The target is the putative septation protein SpoVG from Oscillospiraceae.

Target sequence: MEITDIKVKPLQGYPRLKAIVSITLDDQLIINDIRLIETGNKTVIDFPKDTFARIHNKESFVPVPELRKTLEATAVRAYQESIGGQKNV

Starting antibody Fv, with its heavy chain (HC) and light chain (LC) each numbered sequentially: VH: EVQLVESGGGLVKPGGSLRLSCAASGFTFSSFGMSWVRQTPEKRLEWVATINKGGDEKYFPDSVQGRFTISRDNAKNSLYLQMNSLRAEDTAVYYCARGEPVGWFGGIVSWGQGTTVTVSS VL: DIVMTQTPLSLSVTPGQPASISCKSSQSVEKSSGISELNWYLQKPGQSPQLLIYLGDDRISGVPDRFSGSGSGTDFTLKISRVEAEDVGVYYCLQSHQFPLTFGGGTKVEIK

Backbone model:
Amino acid sequence: MEITDIKVKPLQGYPRLKAIVSITLDDQLIINDIRLIETGNKTVIDFPKDTFARIHNKESFVPVPELRKTLEATAVRAYQESIGGQKNV
Amino acid sequence: EVQLVESGGGLVKPGGSLRLSCAASGFTFSSFGMSWVRQTPEKRLEWVATINKGGDEKYFPDSVQGRFTISRDNAKNSLYLQMNSLRAEDTAVYYCARGEPVGWFGGIVSWGQGTTVTVSS
Amino acid sequence: DIVMTQTPLSLSVTPGQPASISCKSSQSVEKSSGISELNWYLQKPGQSPQLLIYLGDDRISGVPDRFSGSGSGTDFTLKISRVEAEDVGVYYCLQSHQFPLTFGGGTKVEIK
Repeated sequence: MEITDIKVKPLQGYPRLKAIVSITLDDQLIINDIRLIETGNKTVIDFPKDTFARIHNKESFVPVPELRKTLEATAVRAYQESIGGQKNV
Repeated sequence: EVQLVESGGGLVKPGGSLRLSCAASGFTFSSFGMSWVRQTPEKRLEWVATINKGGDEKYFPDSVQGRFTISRDNAKNSLYLQMNSLRAEDTAVYYCARGEPVGWFGGIVSWGQGTTVTVSS
Repeated sequence: DIVMTQTPLSLSVTPGQPASISCKSSQSVEKSSGISELNWYLQKPGQSPQLLIYLGDDRISGVPDRFSGSGSGTDFTLKISRVEAEDVGVYYCLQSHQFPLTFGGGTKVEIK
């Protein structure tokens, strides 16, 4: 399973919530509304919960640990490129 | 600046109906989920309704399910709460509330000024 | 439903002294990401509630640094390191992890 695209929308006003992210897997599945959150010395991705998950206290998306690390590293790099290569406020 | 201004509150008899409005400005209204939260005379905060940014998903607690309806008009930057079959326990200050900057939201990040609904004989 | 229990119900604090408010949930409000879906609000006298702390510990821009949030899972704390007169009001926690969204019962903070 490969990350084939990533889009980042940086945010302001939330010191630790850095961005909203969309990730495309194998050019076949897009996951929107992922939160990129800085916590402690680490930055994590936080997947959206659909309505069923909110009603039943469940998770809609649970990447295995190795994939989670890859997604987080890719999202952090994309975020840094979006703010470093783009000086628009 | 984000502004949320509620209107439509008033005195109504039990069994009656009332429609609340919320005028939104200072942000892209169509990008946010919205909620109504009420504060009882005892100062308890109670969630009343949530609607997603597109208006096609709506959620209510059991206490108002079937009696209240939430809607939005993204062209007019407006949120609505239709309250039917009102009861004395619906007496509260009703707040319009904006969610997080994601499609479906987790919490409440901005509150309006409130509009008072009194249900009494 | 997730029940949110705040303690104490009220606090009377000498100006300049610390205050601590507890919020406990009947079930975990922590996502697999490690993020807890727990917010803190202050309602000053005569005002609507305002967001202080987002997702357990993220102090919103413009909120004084004497406010801090901590905790995870089921146990959360809001601390005010040095209470000032402008900090009086009622503090509420909210869990947004599961429908129905539920608030704590509130903690009234006063200056004595």

The structures and effects described here are a model's predictions, and none has been measured.

## HC 59 and LC 60

If you tried Y to H at HC position 59 and I to F at LC position 60, what would you anticipate for binding? Essentially no predicted change. HC H59 still touches target T51, though it gives up the tyrosine's hydrogen bond there and its contact with I55. LC F60 lies against target Y14, as the isoleucine did. The starting sequence remains our working design, the one each mutant builds on and is compared with.

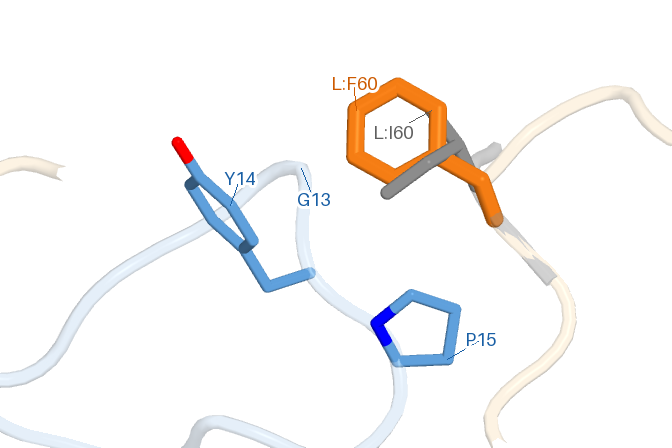
I to F at LC position 60 near target G13, Y14 and P15, with the old side chain gray, the new one orange and the target blue. Here and below, any dashes link polar atoms that lie close in one sampled model; some don't hold up in repeat predictions, and the text doesn't count them.

## LC 33 and 96

Would S to F at LC position 33 and S to D at LC position 96 compromise the hold on the target? Yes, the predicted hold is weaker, so both serines stay. LC S33 hydrogen-bonds to target D46, which phenylalanine's side chain cannot do, while LC S96 binds target R54 through its backbone. The mutant cannot be placed reliably, so its new contacts are unknown.

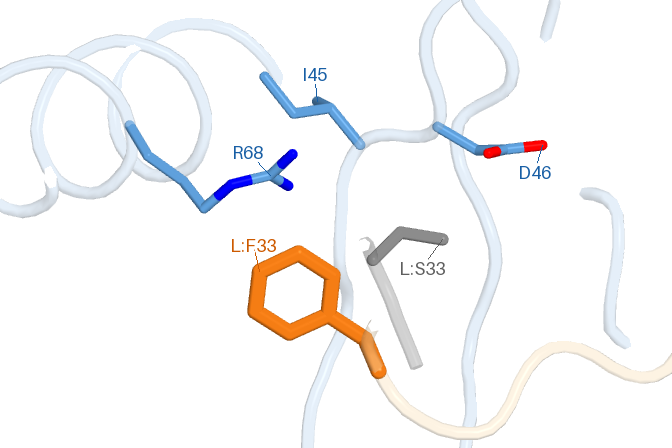
S to F at LC position 33, near target I45, D46 and R68.

## LC 32 and 96

Do S to D at LC position 32 and S to L at LC position 96 weaken binding? No, predicted binding looks unaffected. LC D32 trades a side-chain hydrogen bond with target E59 for a salt bridge with R68. Both positions keep their backbone hydrogen bonds, to target E59 and R54 respectively, which may explain the tolerance. Neither mutation is kept.

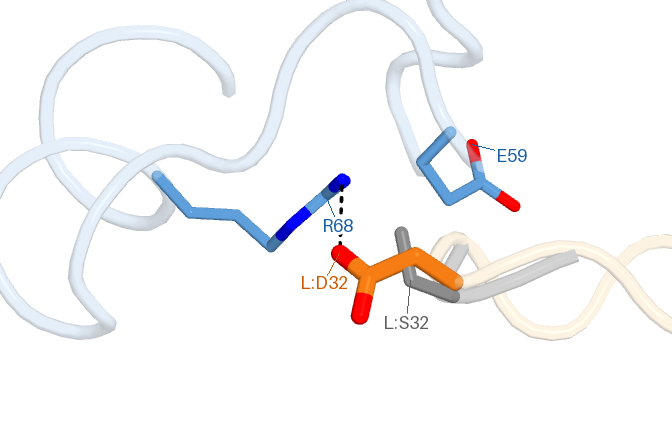
S to D at LC position 32, near target E59 and R68.

## LC 31 and 32

Do K to Y at LC position 31 and S to N at LC position 32 improve binding, or are they a liability? They're a predicted liability, and are dropped. LC K31 forms a salt bridge with target D46 and a hydrogen bond to the F47 backbone, although it sits near the like charges of R35 and R54. A bulky ring may fit poorly here, but the mutant's placement is too uncertain to tell.

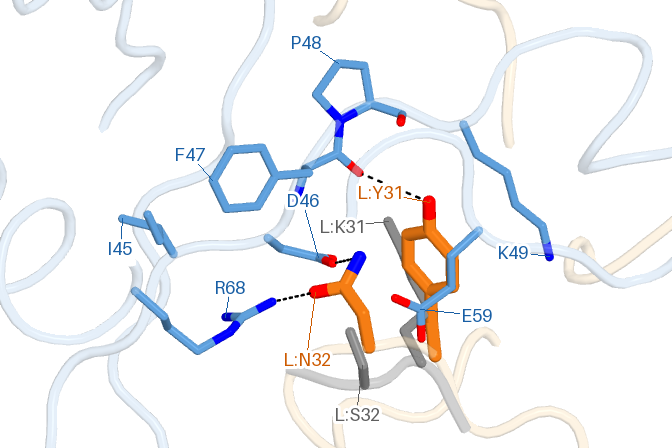
K to Y at LC position 31 and S to N at 32, near target D46, F47, K49 and E59.

## HC 101 and LC 32

What would you expect from P to F at HC position 101 and S to Y at LC position 32? Essentially no change in predicted binding. HC F101 extends the proline's contacts with target L11 and Y14 to L17 and I20, while neighboring HC V102 loses I20. LC Y32 exchanges its side-chain hydrogen bond for packing against target E59, V62 and R68. The extra surface brings no net benefit, so the working design stands.

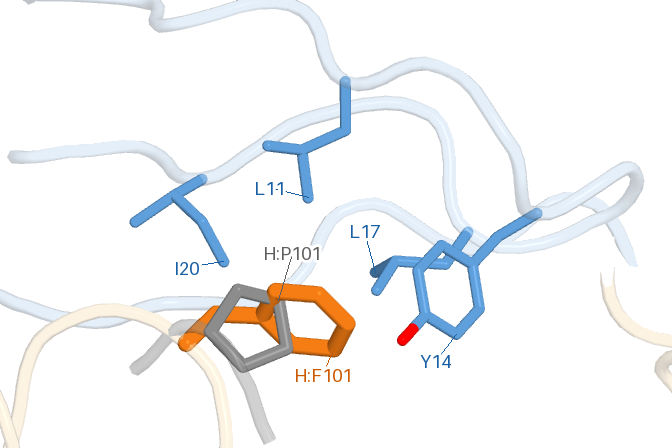
P to F at HC position 101, near target L11, Y14, L17 and I20.

## LC 28 and 32

Would S to G at both LC positions 28 and 32 loosen the binder's grip? Unlikely; the modelled grip stays about the same. LC position 28 has no stable target contact either way, and LC G32 retains the backbone hydrogen bond to target E59. The side chain at 32 therefore seems dispensable. The working design keeps its serines.

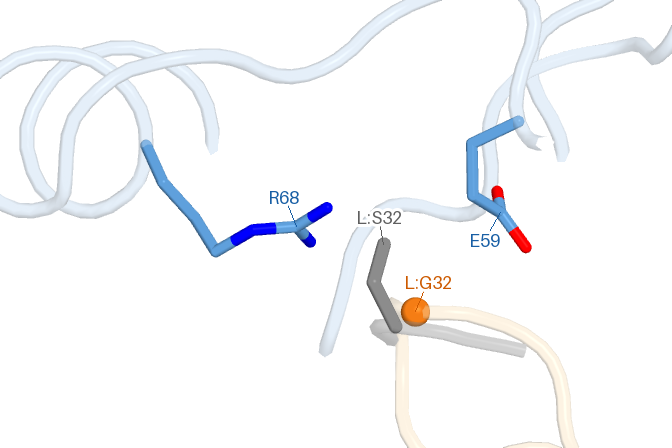
S to G at LC position 32, near target E59 and R68.

## HC 102 and 105

Do V to G at HC position 102 and F to D at HC position 105 weaken binding? No, they are predicted to strengthen it, and this mutant becomes the working design. HC V102 rested against target I20 and D33, which glycine only grazes. HC F105 only brushed target R54, and the aspartate has no lasting contact. These contacts don't explain the gain, though an acid may suit the positive neighborhood.

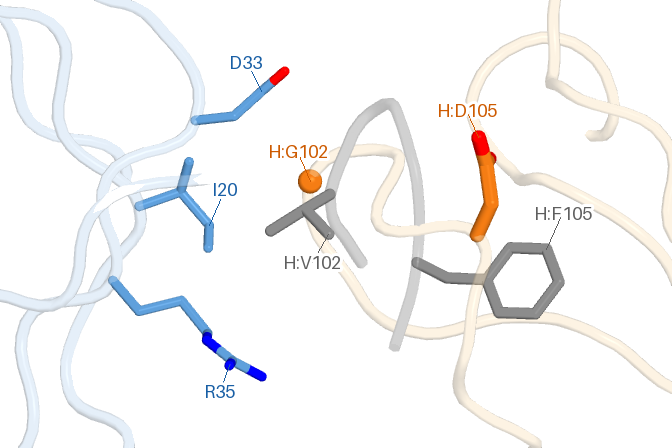
V to G at HC position 102 and F to D at 105, with target I20, D33 and R35.

## HC 59 and LC 54

Do Y to R at HC position 59 and Y to R at LC position 54 help or hurt? They hurt predicted binding badly, and both tyrosines stay. HC Y59 hydrogen-bonds to target T51. LC Y54, a framework residue, lies against target Y14 and L17 and hydrogen-bonds to R35. No dependable structure emerges for the mutant, but adding positive charge to an arginine-rich interface plausibly causes repulsion.

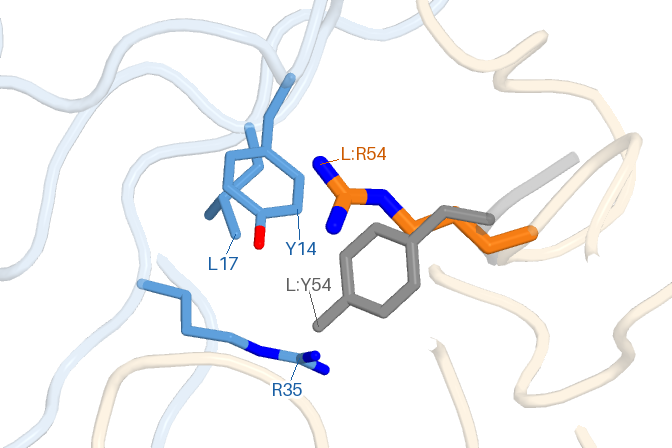
Y to R at LC position 54, near target Y14, L17 and R35.

## LC 33 and 97

If you tried S to E at LC position 33 and H to E at LC position 97, what would you anticipate? Little predicted change, and neither is adopted. LC E33 loses the serine's hydrogen bond to target D46, and neighboring LC S32 lets go of E59. LC E97 replaces hydrogen bonds to target K49, R54 and N57 with a salt bridge to K49, which may offset the losses.

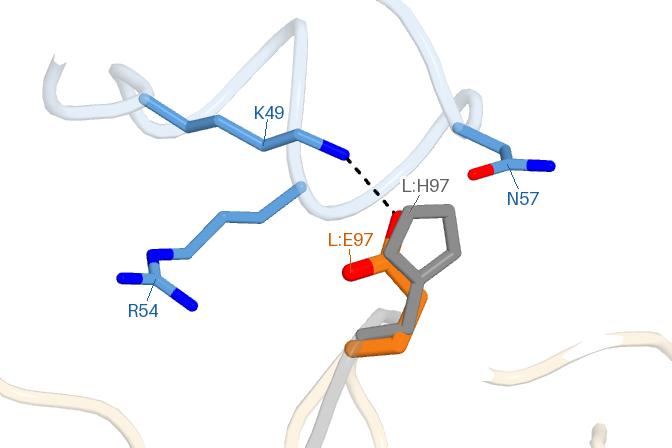
H to E at LC position 97, near target K49, R54 and N57.

## HC 31 and 59

Would S to D at HC position 31 and Y to I at HC position 59 compromise the hold? Unlikely; the predicted hold tightens, and both join the working design. HC D31 forms a salt bridge with target K9, where serine had no steady partner. HC I59 touches target T51 without the tyrosine's hydrogen bond, and LC F99 picks up target I55. The new charge pair is an appealing explanation, but either mutation could be responsible.

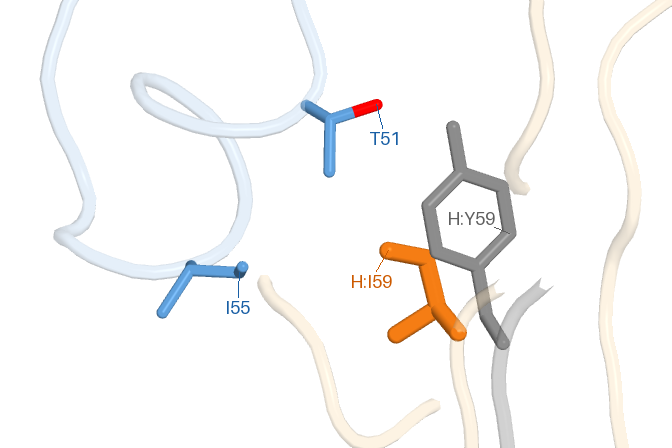
Y to I at HC position 59, near target T51 and I55.

## HC 102 and LC 57

Do G to L at HC position 102 and D to L at LC position 57 weaken binding? Yes, the model predicts they do, so neither is kept. HC L102 reaches target K9 and I20, but LC L57 forfeits the aspartate's salt bridge with target R16. Elsewhere, HC W104 loses its contact with target R54. Added hydrophobic contact apparently cannot cover these losses.

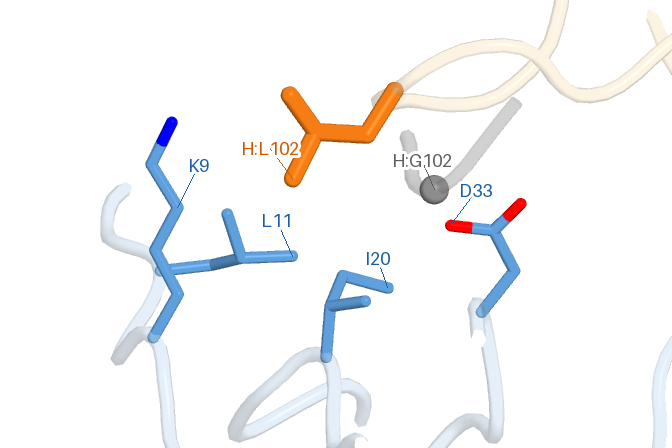
G to L at HC position 102, near target K9, L11, I20 and D33.

## HC 102 and LC 57 again

Is G to L at HC position 102, now with D to S at LC position 57, an improvement or a liability? A predicted liability, and it is set aside. LC S57 hydrogen-bonds to target R16 but offers no charge. HC L102 touches target I20, while HC P101 loses L11 and Y14. HC D105 gains salt bridges to target R35 and R54, yet that isn't enough. Both leucine 102 mutants also remove LC D57, so added bulk and lost charge remain equally suspect.

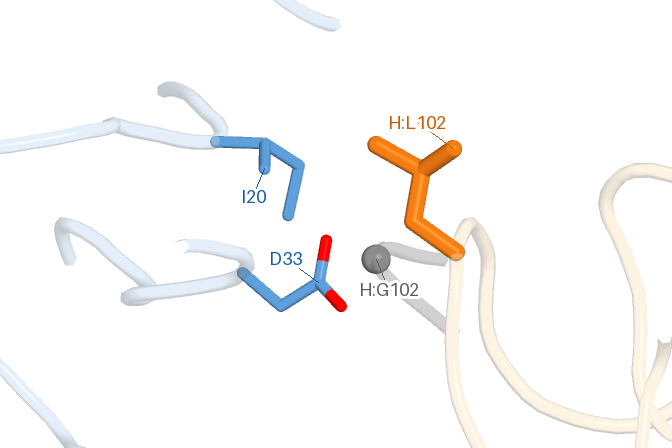
G to L at HC position 102, near target I20 and D33.

## HC 59 and LC 99

What outcome would you anticipate from I to M at HC position 59 and F to K at LC position 99? A predicted decline, leaving the working design unchanged. HC M59 keeps target T51 and adds R54. LC K99 retains target I55 but loses the phenylalanine's packing and backbone hydrogen bond with R54. An aromatic ring probably makes a better neighbor for that arginine than another positive charge does.

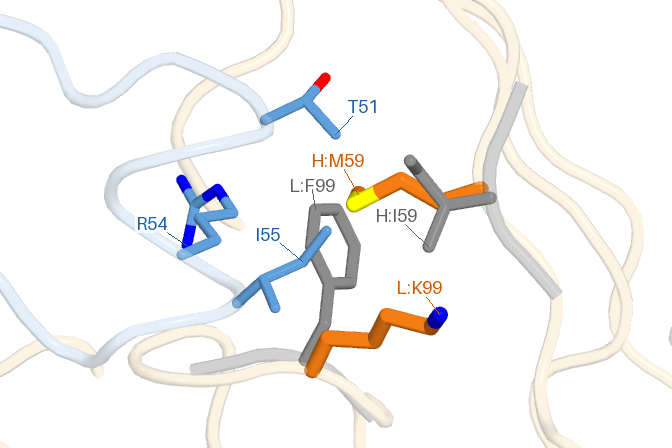
F to K at LC position 99 and I to M at HC position 59, near target T51, R54 and I55.

## HC 101 and LC 33

Would P to Y at HC position 101 and S to N at LC position 33 loosen the grip? Yes, it is expected to loosen, and both are dropped. HC Y101 contacts target K9 and I20 instead of L11 and Y14. LC N33 preserves the hydrogen bond to target D46 and adds one to the I45 backbone. Phenylalanine at HC 101 kept L11 and Y14 and was tolerated, so leaving that patch may matter more than size.

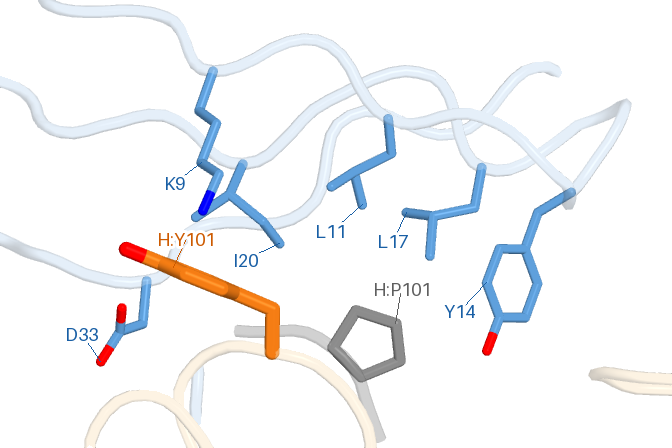
P to Y at HC position 101, near target K9, L11, Y14 and I20.

## LC 31 and 58

Do K to I at LC position 31 and D to V at LC position 58 weaken binding? Yes, predicted binding falls sharply, so neither is retained. LC I31 touches target D46 but cannot pair with its charge, and LC S32 and S33 lose their hydrogen bonds to target E59 and D46. LC V58 gives up the aspartate's hydrogen bonds to the backbone of target R16 and L17. Both sites seem to need polar side chains.

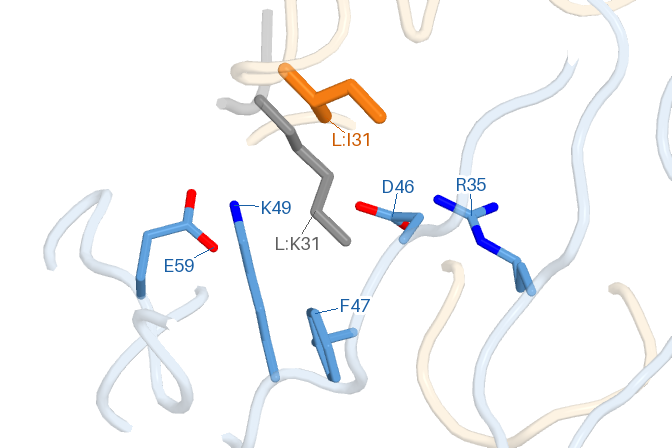
K to I at LC position 31, near target R35, D46, F47 and K49.

## HC 33 and LC 31

Do G to A at HC position 33 and K to T at LC position 31 improve binding, or are they a liability? They improve predicted binding and enter the working design. HC position 33 has no consistent target contact before or after. LC T31 swaps the salt bridge with target D46 for a hydrogen bond and removes the positive charge near R35 and R54. LC S33 also gains hydrogen bonds to target I45 and R68. Tyrosine and isoleucine removed that charge too, in mutants that fared worse, so being both small and polar may be what counts.

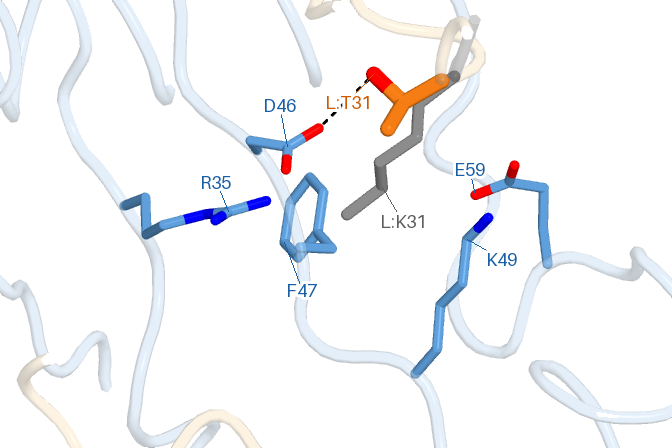
K to T at LC position 31, near target R35, D46, F47 and K49.

## HC 109 and LC 61

If you tried V to D at HC position 109 and S to T at LC position 61, what would you expect? Essentially the same predicted binding, so the working design stands. HC D109 turns a glancing contact with target Y14 into a hydrogen bond, perhaps gaining little over bonding to water. LC T61 reproduces the serine's hydrogen bonds to the target G13 backbone.

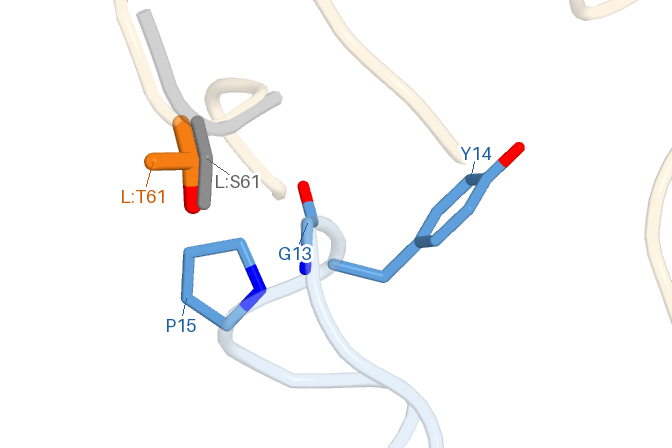
S to T at LC position 61, near target G13, Y14 and P15.

## LC 56 and 101

Would G to A at LC position 56 and L to T at LC position 101 compromise the hold? Unlikely; the computed hold tightens, and both are carried forward. Neither position holds a steady target contact before or after. HC P101 gains target L17, while LC S33 loses its hydrogen bond to R68. These shifts don't clearly account for the gain, which may be indirect.

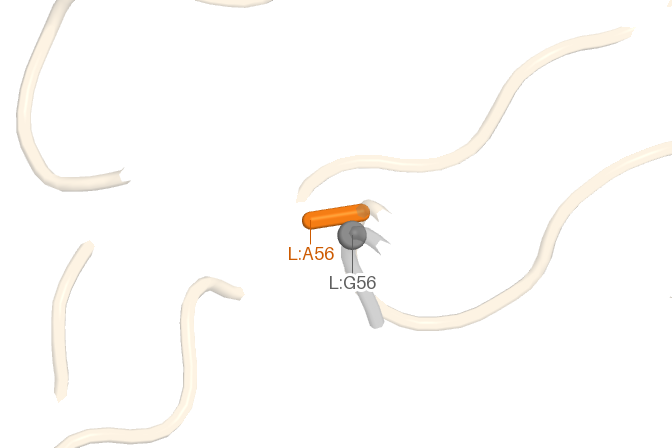
G to A at LC position 56, with no target residue close enough to draw.

## What this target wants

That last mutant is the best overall, with a confidently modelled interface and far better predicted binding than the start. It carries HC D31, A33, I59, G102 and D105, plus LC T31, A56 and T101.

Final sequence: VH: EVQLVESGGGLVKPGGSLRLSCAASGFTFSDFAMSWVRQTPEKRLEWVATINKGGDEKIFPDSVQGRFTISRDNAKNSLYLQMNSLRAEDTAVYYCARGEPGGWDGGIVSWGQGTTVTVSS VL: DIVMTQTPLSLSVTPGQPASISCKSSQSVETSSGISELNWYLQKPGQSPQLLIYLADDRISGVPDRFSGSGSGTDFTLKISRVEAEDVGVYYCLQSHQFPTTFGGGTKVEIK

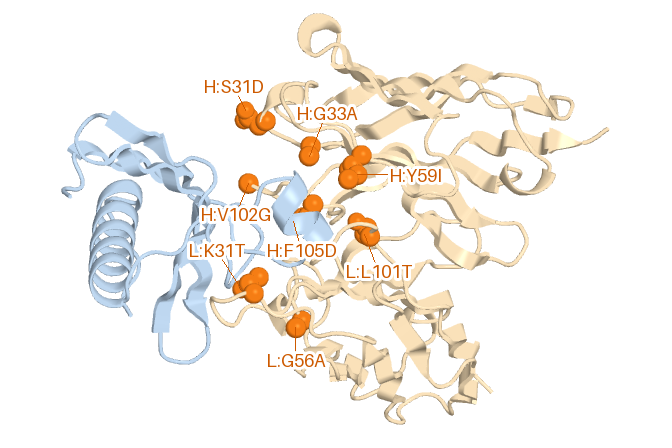
The final complex, with the target pale blue, the binder pale orange and side chains that differ from the start as orange spheres.

The predictions favor acids facing the target's basic residues. In the final model, HC D31 pairs with target K9, HC E100 with R35, HC D105 with R54, LC D57 with R16, and LC E37 with both R35 and R54. The acidic target D46 is best met by small hydroxyl side chains at LC 31 and 33, and LC D58 suits the target backbone at R16 and L17.

Packing centers on the target loop holding L11, Y14 and L17, covered by HC P101 and LC Y54, and on the helix holding T51, R54 and I55, met by HC I59, HC W104 and LC F99. The predictions favor keeping these hydrophobic and aromatic residues, while LC 32 accepts a wide range of side chains.

Since every mutant changes a pair of positions, individual effects remain inferences. Still, the predictions argue against adding positive charge near the target's arginines, putting large rings at LC 31 or 33, and removing the acids at LC 57 and 58.